User: The target is phospholipase A2 from Testudines: MKSLFAVTLLIACTLSEAQGSLLEFRKMINQATSKSALLSYYGYGCYCASDGRGEPKDATDWCCHAHHCCYKRLKSSGCSGSRQRYSYTYKDGNILCALGGWCEEQVCDCDKNTALCLERNLKTFNNRYVRYRDRKCTGFTPRC

The starting antibody Fv, numbered sequentially along each chain, is: VH: EVQLLESGGGLVQPGGSLRLSCAASGFTVISLLMNWVRQAPGKGLEWVSSISQGDGDTYYADSVKGRFTISRDNSKNTLYLQMNSLRAEDTAVYYCAGLDLDIEIDVWGQGTTVTVSS VL: DIQMTQSPSSLSASVGDRVTITCRSSQRIGILLNWYQQKPGKAPKLLIFVASTLYSGVPSRFRGSGSETDFTLTISGLQPEDSATYYCQQLWGNPHTFGGGTKVEIK

Predicted structure:
């Protein structure tokens, strides 16, 4: 029932014995935005922590919708986004995914594009959308 | 190797003021969610105030709003709590704490004692 | 404000016992709940990050579980050094409220 974005964050937090495989995405968001992934983005809008329905609230929420779609495409190609580990480096606003297996590189690319999308949209980040209630998510649900 | 060191506690009369300081080392105060948490004698933990990592939004418990002000000085790597109009119920050990849920950092100071009494 | 109800308020148990402490929130908070241990005269120490993630250096006998409104801290094989007071804290919304604490004593 939960969105792939929310499931990704939840799995990393609830399955600590999996060596924090989703810590890469949380750290990447933290590095790119200077905001906490869990405190600022978990539960943002309609797509960052819920099953995702209705019209995305803003550009930041659209980044989360796109991330969900990215993981969905990779799942159809046999990659589990939330379970895939990868390596990357972060320097001066640039994210470089390490070379590796196809799923490693593709999942890293999904996360990279989302982290940079969140960073590009910091100017319109709105605290009123943090911990946004699901019942307020109405309107047309965009398809991937 | 990260450390927090509080100072500035003491005995003060009701209506008085104190400023608590929390010096950080091994990290920058702008990089963590910085908190003040207090504990009255024999009682549990009470969250008092926080200042967000990065953007520095501030939040306060209802019991201290309008009387306490959290701030940080990035050049001195120090967190502050300005406490005005102190009351007997503000008597507590005050802890400074830094938290980052994403990279899993939790750091606490040793606490500083504030006693508000005639 | 989000209220955190912790139970029991105190318990007494023997070395080796399995101890369960619960924390219930007045509203859904996802997984944004930390567990702390505090010994007398000392600052709190984090045990469990965000419901279930074991903090670095914490023994594996500690386990956190739950989500939304009902959370559990379990100590499997209680040790003498586990005598302390345990607190939950929610970080879903400001103010970031603590539970009332659970004092664990060794018989």
């Amino acid at each position: 029932m939960k969105s792939l974005f929310a499931v990704t964050l939840l799995i990393a937090c609830t399955l600590s014995e999996a060596q924090g495989s989703l810590l890469e995405f949380r750290k990447m968001i933290n590095q790119a935005t200077s905001k906490s992934a869990l405190l600022s983005y978990y539960g943002y809008g309609c797509y960052c922590a819920s099953d995702g329905r209705g019209e995305p609230k803003d550009a930041t929420d659209w980044c989360c919708h796109a991330h969900h779609c990215c993981y969905k495409r990779l799942k159809s190609s046999g990659c589990s986004g939330s379970r895939q580990r990868y390596s990357y480096t972060y320097k001066d606003g640039n994210i470089l995914c390490a070379l590796g297996g196809w799923c490693e590189e593709q999942v890293c690319d999904c996360d990279k594009n989302t982290a940079l999308c969140l960073e590009r949209n910091l100017k319109t980040f709105n605290n009123r959308y943090v911990r946004y209630r699901d019942r307020k998510c109405t309107g047309f649900t965009p398809r991937c | 190797e990260v450390q927090l060191l509080e100072s500035g506690g003491g005995l003060v009369q009701p209506g008085g003021s104190l400023r608590l300081s929390c010096a950080a080392s091994g990290f920058t105060v702008i990089s963590l969610l910085m908190n003040w948490v207090r504990q009255a004698p024999g009682k549990g933990l009470e969250w008092v105030s926080s200042i967000s990592q990065g953007d520095g939004d501030t939040y306060y418990a209802d019991s201290v709003k309008g009387r306490f002000t959290i701030s940080r000085d990035n050049s001195k790597n120090t967190l502050y709590l300005q406490m005005n109009s102190l009351r007997a119920e503000d008597t507590a050990v005050y802890y400074c704490a830094g938290l980052d849920l994403d990279i899993e950092i939790d750091v606490w100071g040793q606490g500083t004692t504030v006693t508000v009494s005639s | 404000d989000i209220q955190m109800t912790q139970s029991p308020s105190s318990l007494s148990a023997s070395v080796g016992d399995r101890v369960t402490i619960t924390c219930r929130s007045s509203q859904r908070i996802g997984i944004l709940l930390n567990w702390y241990q505090q010994k007398p005269g000392k600052a709190p120490k984090l045990l469990i990050f965000v419901a279930s993630t074991l903090y670095s250096g914490v023994p594996s006998r500690f386990r956190g579980s739950g989500s939304e409104t009902d959370f559990t801290l379990t100590i499997s094989g209680l040790q003498p050094e586990d005598s302390a007071t345990y607190y939950c804290q929610q970080l879903w919304g400001n103010p970031h409220t603590f539970g009332g604490g659970t004092k664990v004593e060794i018989k």

Every structure and binding outcome here is computed, not measured.

Heavy-chain Gly54 grazes target Ser34, and heavy-chain Asp55 forms a salt bridge with target Lys35. Is G54S/D55E favourable or unfavourable for binding?

Reply: Unfavourable, as predicted against the starting design, which remains the reference. The salt bridge disappears, as does the hydrogen bond from heavy-chain Asp102 to target Asn30. The longer glutamate may misplace the charge, though neither swap is isolated.

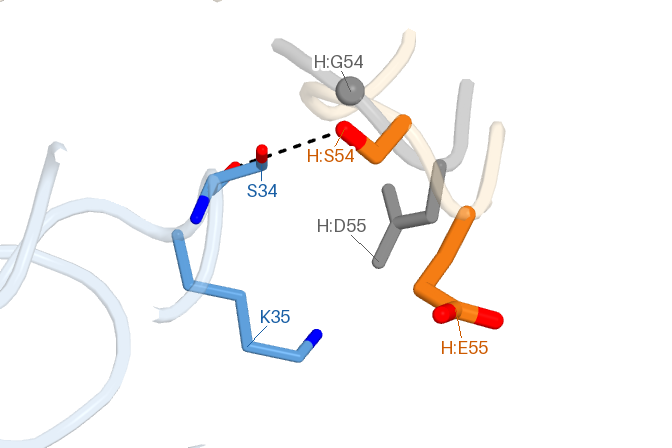
Heavy-chain G54S/D55E beside target Ser34 and Lys35, with old side chains gray, new ones orange and target residues blue. Only one of the repeated predictions is pictured each time, with dashes for its possible hydrogen bonds; the text goes by what most predictions agree on, which may be fewer bonds.

User: Heavy-chain Asp102 hydrogen-bonds to target Asn30, Ser36 and the backbone of Ala37 and Leu38. Heavy-chain Ile103 rests against target Lys27. Will the D102S/I103V mutant bind worse?

Reply: Yes, it is predicted to bind far worse, with no reliable placement on the target. Serine probably lacks the reach and charge to sustain aspartate's network, although valine may contribute.

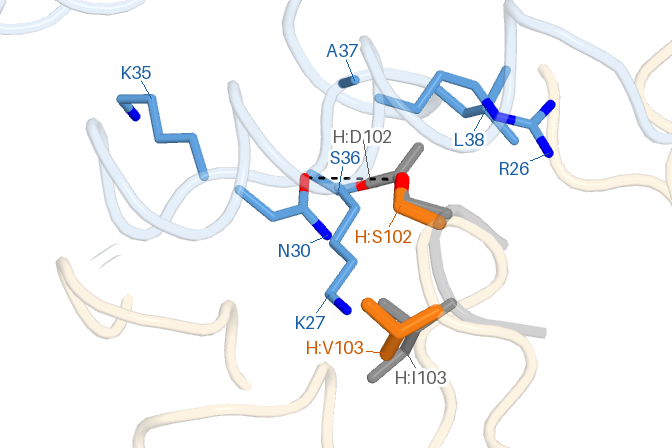
Heavy-chain D102S/I103V with target Lys27, Asn30 and Ser36.

User: Heavy-chain Gln53 contacts target Ser36, heavy-chain Asp57 hydrogen-bonds to target Asn127, and light-chain Leu54 has no lasting contact. What does heavy-chain Q53R/D57S/D102T with light-chain L54F do to the complex's strength?

Reply: It is expected to weaken it greatly, and no dependable pose emerges. Losing heavy-chain Asp102 is a plausible cause, but the swaps cannot be separated.

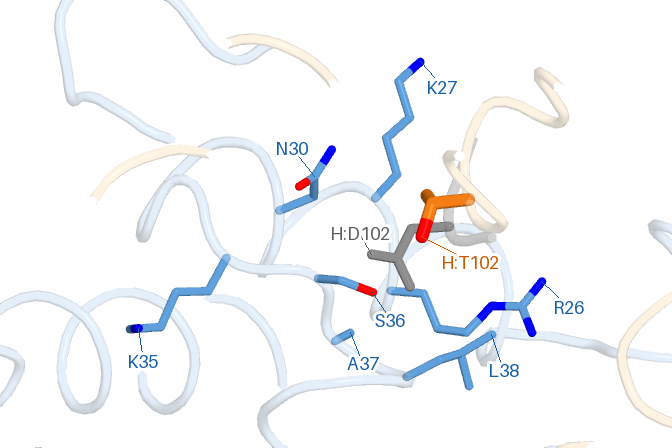
Heavy-chain D102T with target Asn30, Ser36, Ala37 and Leu38.

User: Light-chain Leu32 lies against target Leu38 and Tyr42. Does light-chain L32E with heavy-chain D102T raise, lower or preserve binding?

Reply: It sharply lowers predicted binding, leaving the pose uncertain. Besides removing the aspartate, it probably puts a charge against a hydrophobic patch.

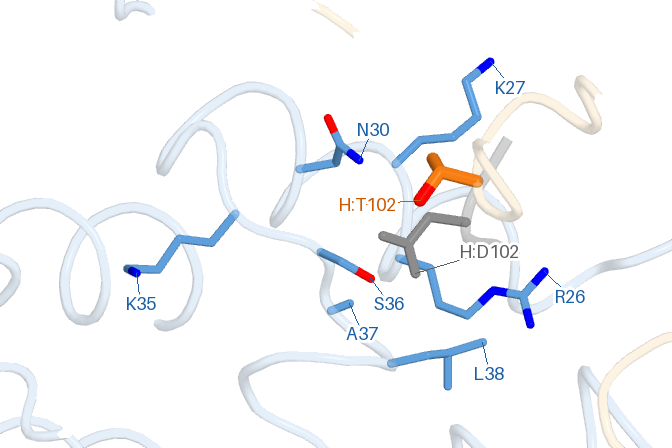
Heavy-chain D102T laid onto the reference pose, near target Asn30 and Ser36.

User: Heavy-chain Asp100 hydrogen-bonds to target Asn30, and heavy-chain Glu104 brushes target Leu23. Is D100N/E104Q favourable or unfavourable?

Reply: Favourable in the prediction, and this mutant becomes the reference. Both contacts persist, so they don't explain the gain. The amides keep similar shapes without the charge, which may make shedding water less costly.

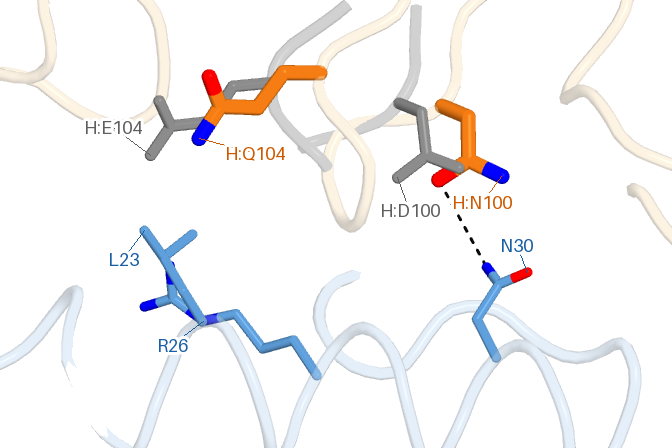
Heavy-chain D100N/E104Q with target Leu23, Arg26 and Asn30.

User: Heavy-chain Gln53 and Asp102 both still meet target Ser36. Is the Q53E/D102N mutant going to bind worse?

Reply: Yes, far worse by prediction, with no trustworthy pose. Asparagine replaces an acceptor oxygen with a donor group, which could disrupt bonding to the target backbone. The new glutamate may also hurt.

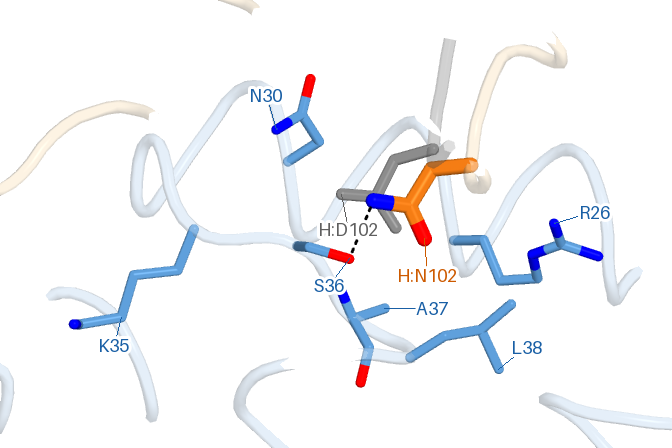
Heavy-chain D102N with target Asn30, Ser36, Ala37 and Leu38.

User: Light-chain Thr53 skims target Gln19. What does light-chain T53S with heavy-chain Q53N, beside target Ser36, do to the complex?

Reply: It greatly weakens the modelled complex. Heavy-chain Asn53 hydrogen-bonds to the backbone of target Ser34, while the serine loses touch. The pose shifts, and target Leu39 trades heavy-chain Leu101 for light-chain Leu91. The new bond may come at the expense of better packing.

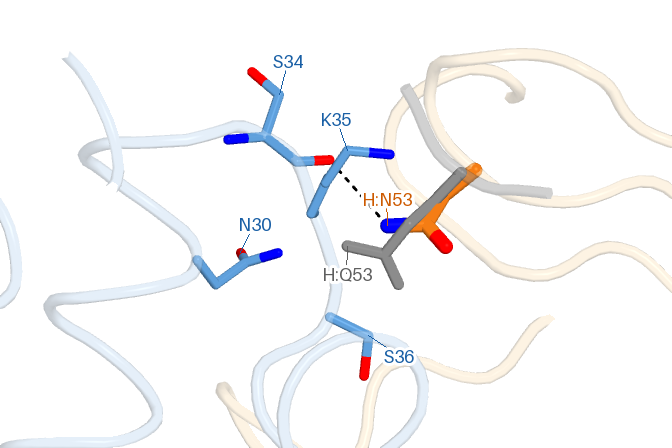
Heavy-chain Q53N with target Ser34 and Ser36.

User: Heavy-chain Gly54 and light-chain Thr53 only graze target Ser34 and Gln19, respectively. Does heavy-chain G54S with light-chain T53K raise, lower or preserve binding?

Reply: It lowers computed binding substantially. The serine bonds to the backbone of target Ser34, and the lysine meets target Gln19. However, heavy-chain Gln53 and Leu101 lose target Ser36 and Leu39, contacts that may matter more.

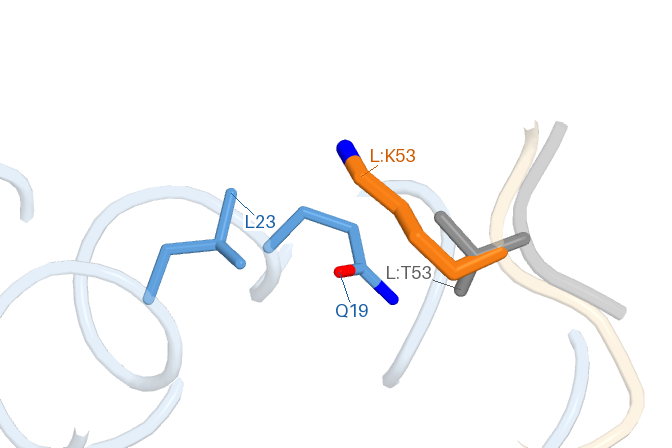
Light-chain T53K with target Gln19 and Leu23.

User: Light-chain Arg28 has no consistent contact, while light-chain Leu32 covers target Leu38 and Tyr42. Is R28H/L32R favourable or unfavourable?

Reply: Strongly unfavourable in the prediction, with the pose unresolved. Mutants carrying either charge at light-chain position 32 fare badly, suggesting a nonpolar preference, though both carry other swaps.

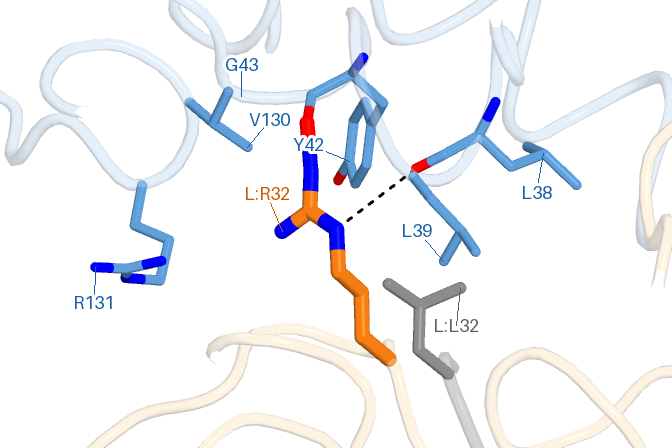
Light-chain L32R with target Leu38, Tyr42 and Arg131.

User: Heavy-chain Leu101 contacts target Leu38 and Leu39, and heavy-chain Gln104 brushes target Leu23. Light-chain Leu91 and Trp92 make backbone hydrogen bonds to target Arg131, and the tryptophan also meets target Tyr42. Will heavy-chain L101V/Q104W with light-chain L91Y/W92Y bind worse?

Reply: Yes, much worse binding is expected. The valine keeps leucine's partners, but the pose moves, light-chain Tyr91 loses its bond and light-chain Tyr92 misses target Tyr42. Those losses may contribute.

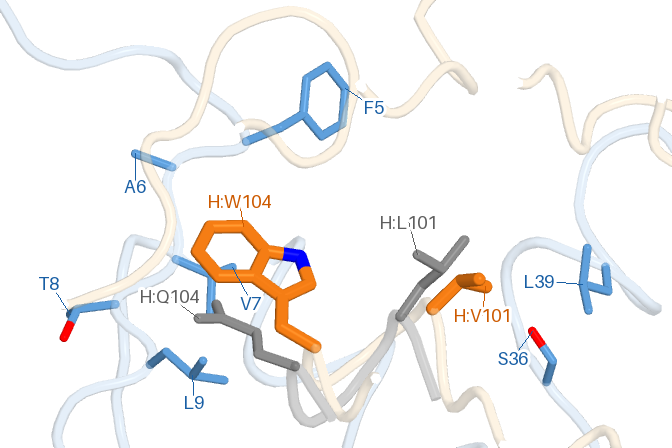
Heavy-chain L101V/Q104W near target Ser36 and Leu39, with the old binder laid onto the new pose.

User: Heavy-chain Gln53 sits against target Ser36, and heavy-chain Ile103 against target Lys27. What does Q53L/I103F do to the complex's strength?

Reply: It strengthens the predicted complex and becomes the reference. The leucine keeps target Ser36, while the phenylalanine spreads across target Lys27, Asn30 and Gln31. As the pose shifts, light-chain Ile31 gains a backbone hydrogen bond to target Tyr42, and heavy-chain Asp57 loses its bond to target Asn127. The ring's broader coverage of the helix may help, but neither swap earns sole credit.

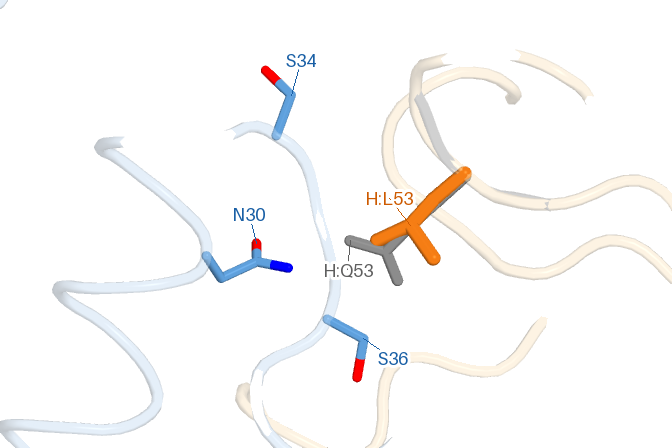
Heavy-chain Q53L near target Ser34 and Ser36, with the old binder laid onto the new pose.

User: Heavy-chain Phe103 covers that helix and light-chain Leu91 bonds to target Arg131; heavy-chain Ile105 and light-chain Ser56 lack stable contacts. Does heavy-chain F103T/I105N with light-chain S56Y/L91V raise, lower or preserve binding?

Reply: It lowers predicted binding greatly. The threonine only grazes target Asn30, heavy-chain Asp102 loses its bond there, and light-chain Ile31 leaves target Tyr42. Heavy-chain Asp57 regains its bond, but lost helix packing plausibly outweighs that.

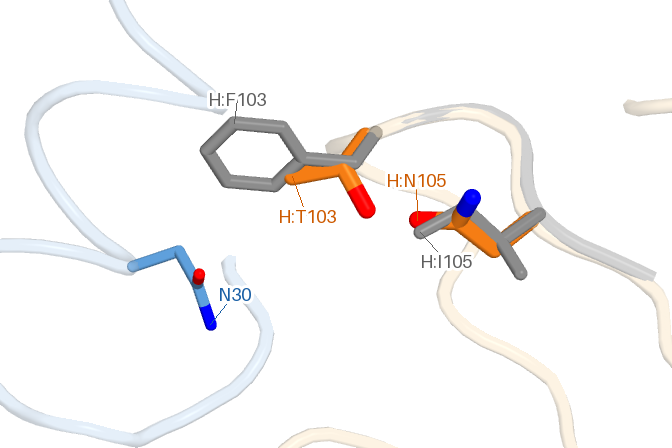
Heavy-chain F103T/I105N near target Asn30, with the old binder laid onto the new pose.

User: Heavy-chain Gly54 skims target Ser34, and light-chain Val50 skims target Leu38. Is heavy-chain G54A with light-chain V50I favourable or unfavourable?

Reply: Neither; it looks neutral in the prediction, so the reference stays. The isoleucine reaches target Leu38 more fully, apparently to little effect.

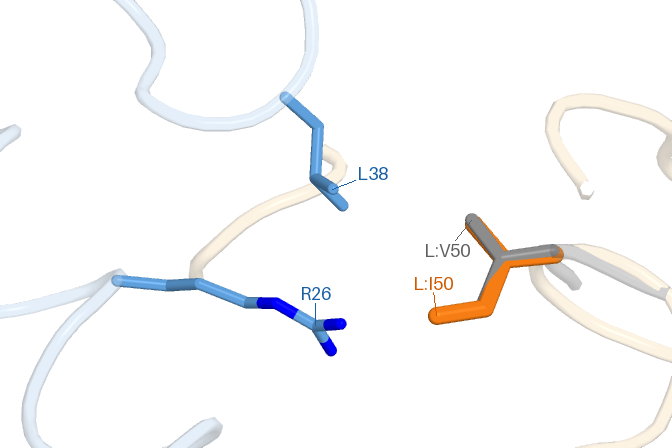
Light-chain V50I near target Arg26 and Leu38, with the old binder laid onto the new pose.

User: Heavy-chain Leu101 rests on target Leu38 and Leu39, with light-chain Val50 at that patch's edge. Will heavy-chain L101W with light-chain V50H bind worse?

Reply: Yes, it is computed to bind far worse, without a credible pose. The larger rings may crowd a patch suited to aliphatic side chains.

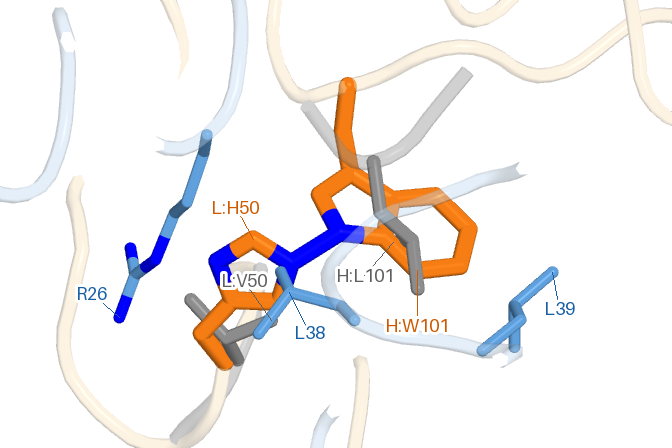
Heavy-chain L101W and light-chain V50H laid onto the reference pose, near target Leu38 and Leu39.

User: Heavy-chain Leu33 brushes target Leu39, and heavy-chain Leu53 contacts target Ser36. What does L33D/L53W do to the complex?

Reply: It weakens the modelled complex severely. The pose shifts, and the tryptophan lies on target Asn30, Ser34 and Lys35 instead. Its bulk, or aspartate's charge beside a leucine, could be responsible.

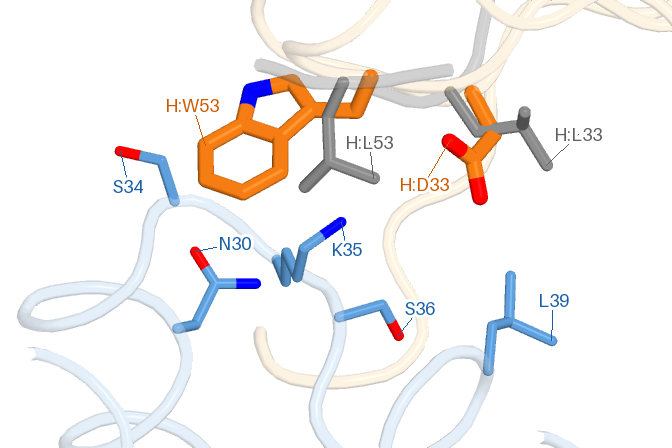
Heavy-chain L33D/L53W with target Asn30, Ser34, Lys35 and Leu39.

User: Heavy-chain Leu32 and Ile105 and light-chain Tyr55 and Asn94 make no persistent target contact. Does heavy-chain L32F/I105V with light-chain Y55H/N94S raise, lower or preserve binding?

Reply: It raises predicted binding and becomes the reference. The new residues don't steadily touch the target either, so contacts leave the gain unexplained.

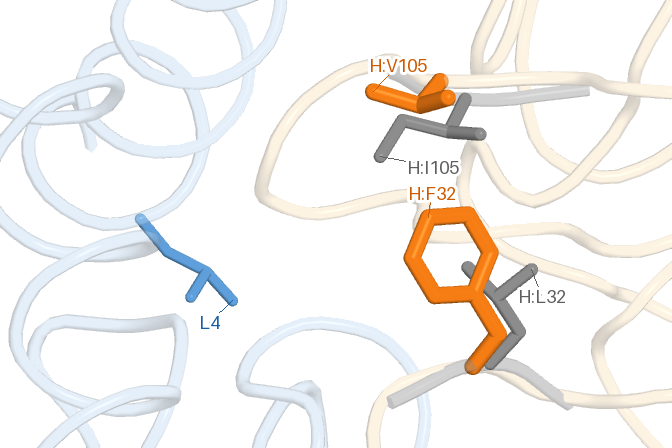
Heavy-chain L32F/I105V with target Leu4.

User: Light-chain Val50 grazes target Leu38, and light-chain Leu91 makes a backbone bond to target Arg131. Is V50P/L91I favourable or unfavourable?

Reply: Unfavourable by prediction, so the reference holds. The proline meets target Leu9, but the backbone bond disappears and heavy-chain Leu101 leaves target Leu38. Proline's rigidity or isoleucine's branching may reshape the loops.

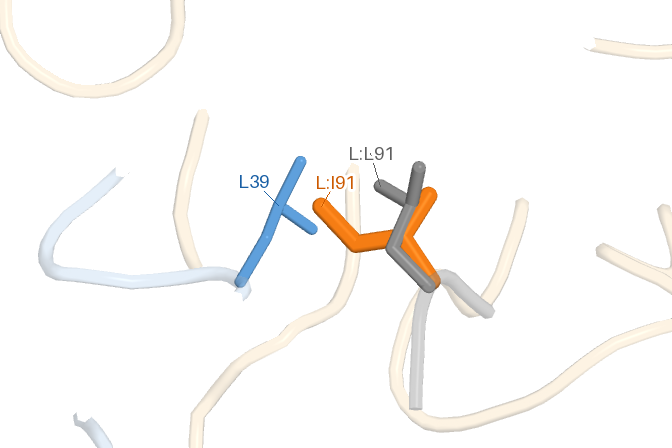
Light-chain L91I with target Leu39.

User: Which design is best overall?

Reply: The one carrying heavy-chain L32F/Q53L/D100N/I103F/E104Q/I105V and light-chain Y55H/N94S. It is predicted to bind far better than the start, with a confidently modelled interface: VH: EVQLLESGGGLVQPGGSLRLSCAASGFTVISFLMNWVRQAPGKGLEWVSSISLGDGDTYYADSVKGRFTISRDNSKNTLYLQMNSLRAEDTAVYYCAGLNLDFQVDVWGQGTTVTVSS VL: DIQMTQSPSSLSASVGDRVTITCRSSQRIGILLNWYQQKPGKAPKLLIFVASTLHSGVPSRFRGSGSETDFTLTISGLQPEDSATYYCQQLWGSPHTFGGGTKVEIK

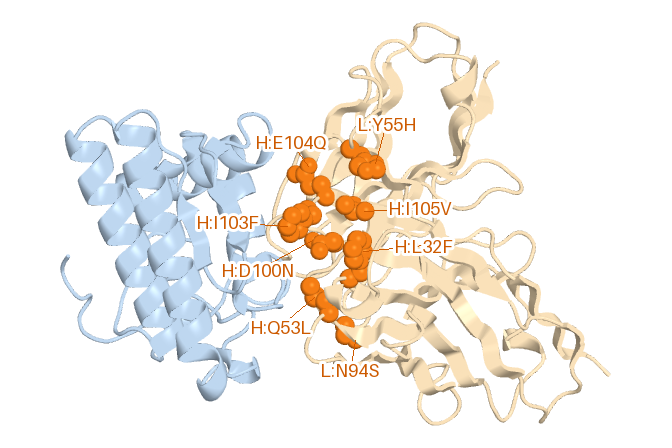
The final complex, target pale blue and binder pale orange, with side chains differing from the start as orange spheres.

User: What does this target want from a binder?

Reply: Every mutant combines swaps, so single-position preferences are inferences. The predictions most consistently favor heavy-chain Asp102, bonded to target Asn30, Ser36 and the Ala37 and Leu38 backbone. Around it they favor neutral amides at heavy-chain 100 and 104, phenylalanine at heavy-chain 103 against the helix, leucine at heavy-chain 53, and heavy-chain Asp55 paired with target Lys35.

The target's Leu38, Leu39 and Tyr42 patch appears to suit nonpolar partners: heavy-chain Leu33 and Leu101, and light-chain Ile31, Leu32 and Trp92. Light-chain Leu91 and Trp92 also hold target Arg131 through backbone bonds.

The predictions disfavor replacing heavy-chain Asp102, even with asparagine, putting charge or bulkier rings against the hydrophobic patch, and trading central packing for new contacts at the edge.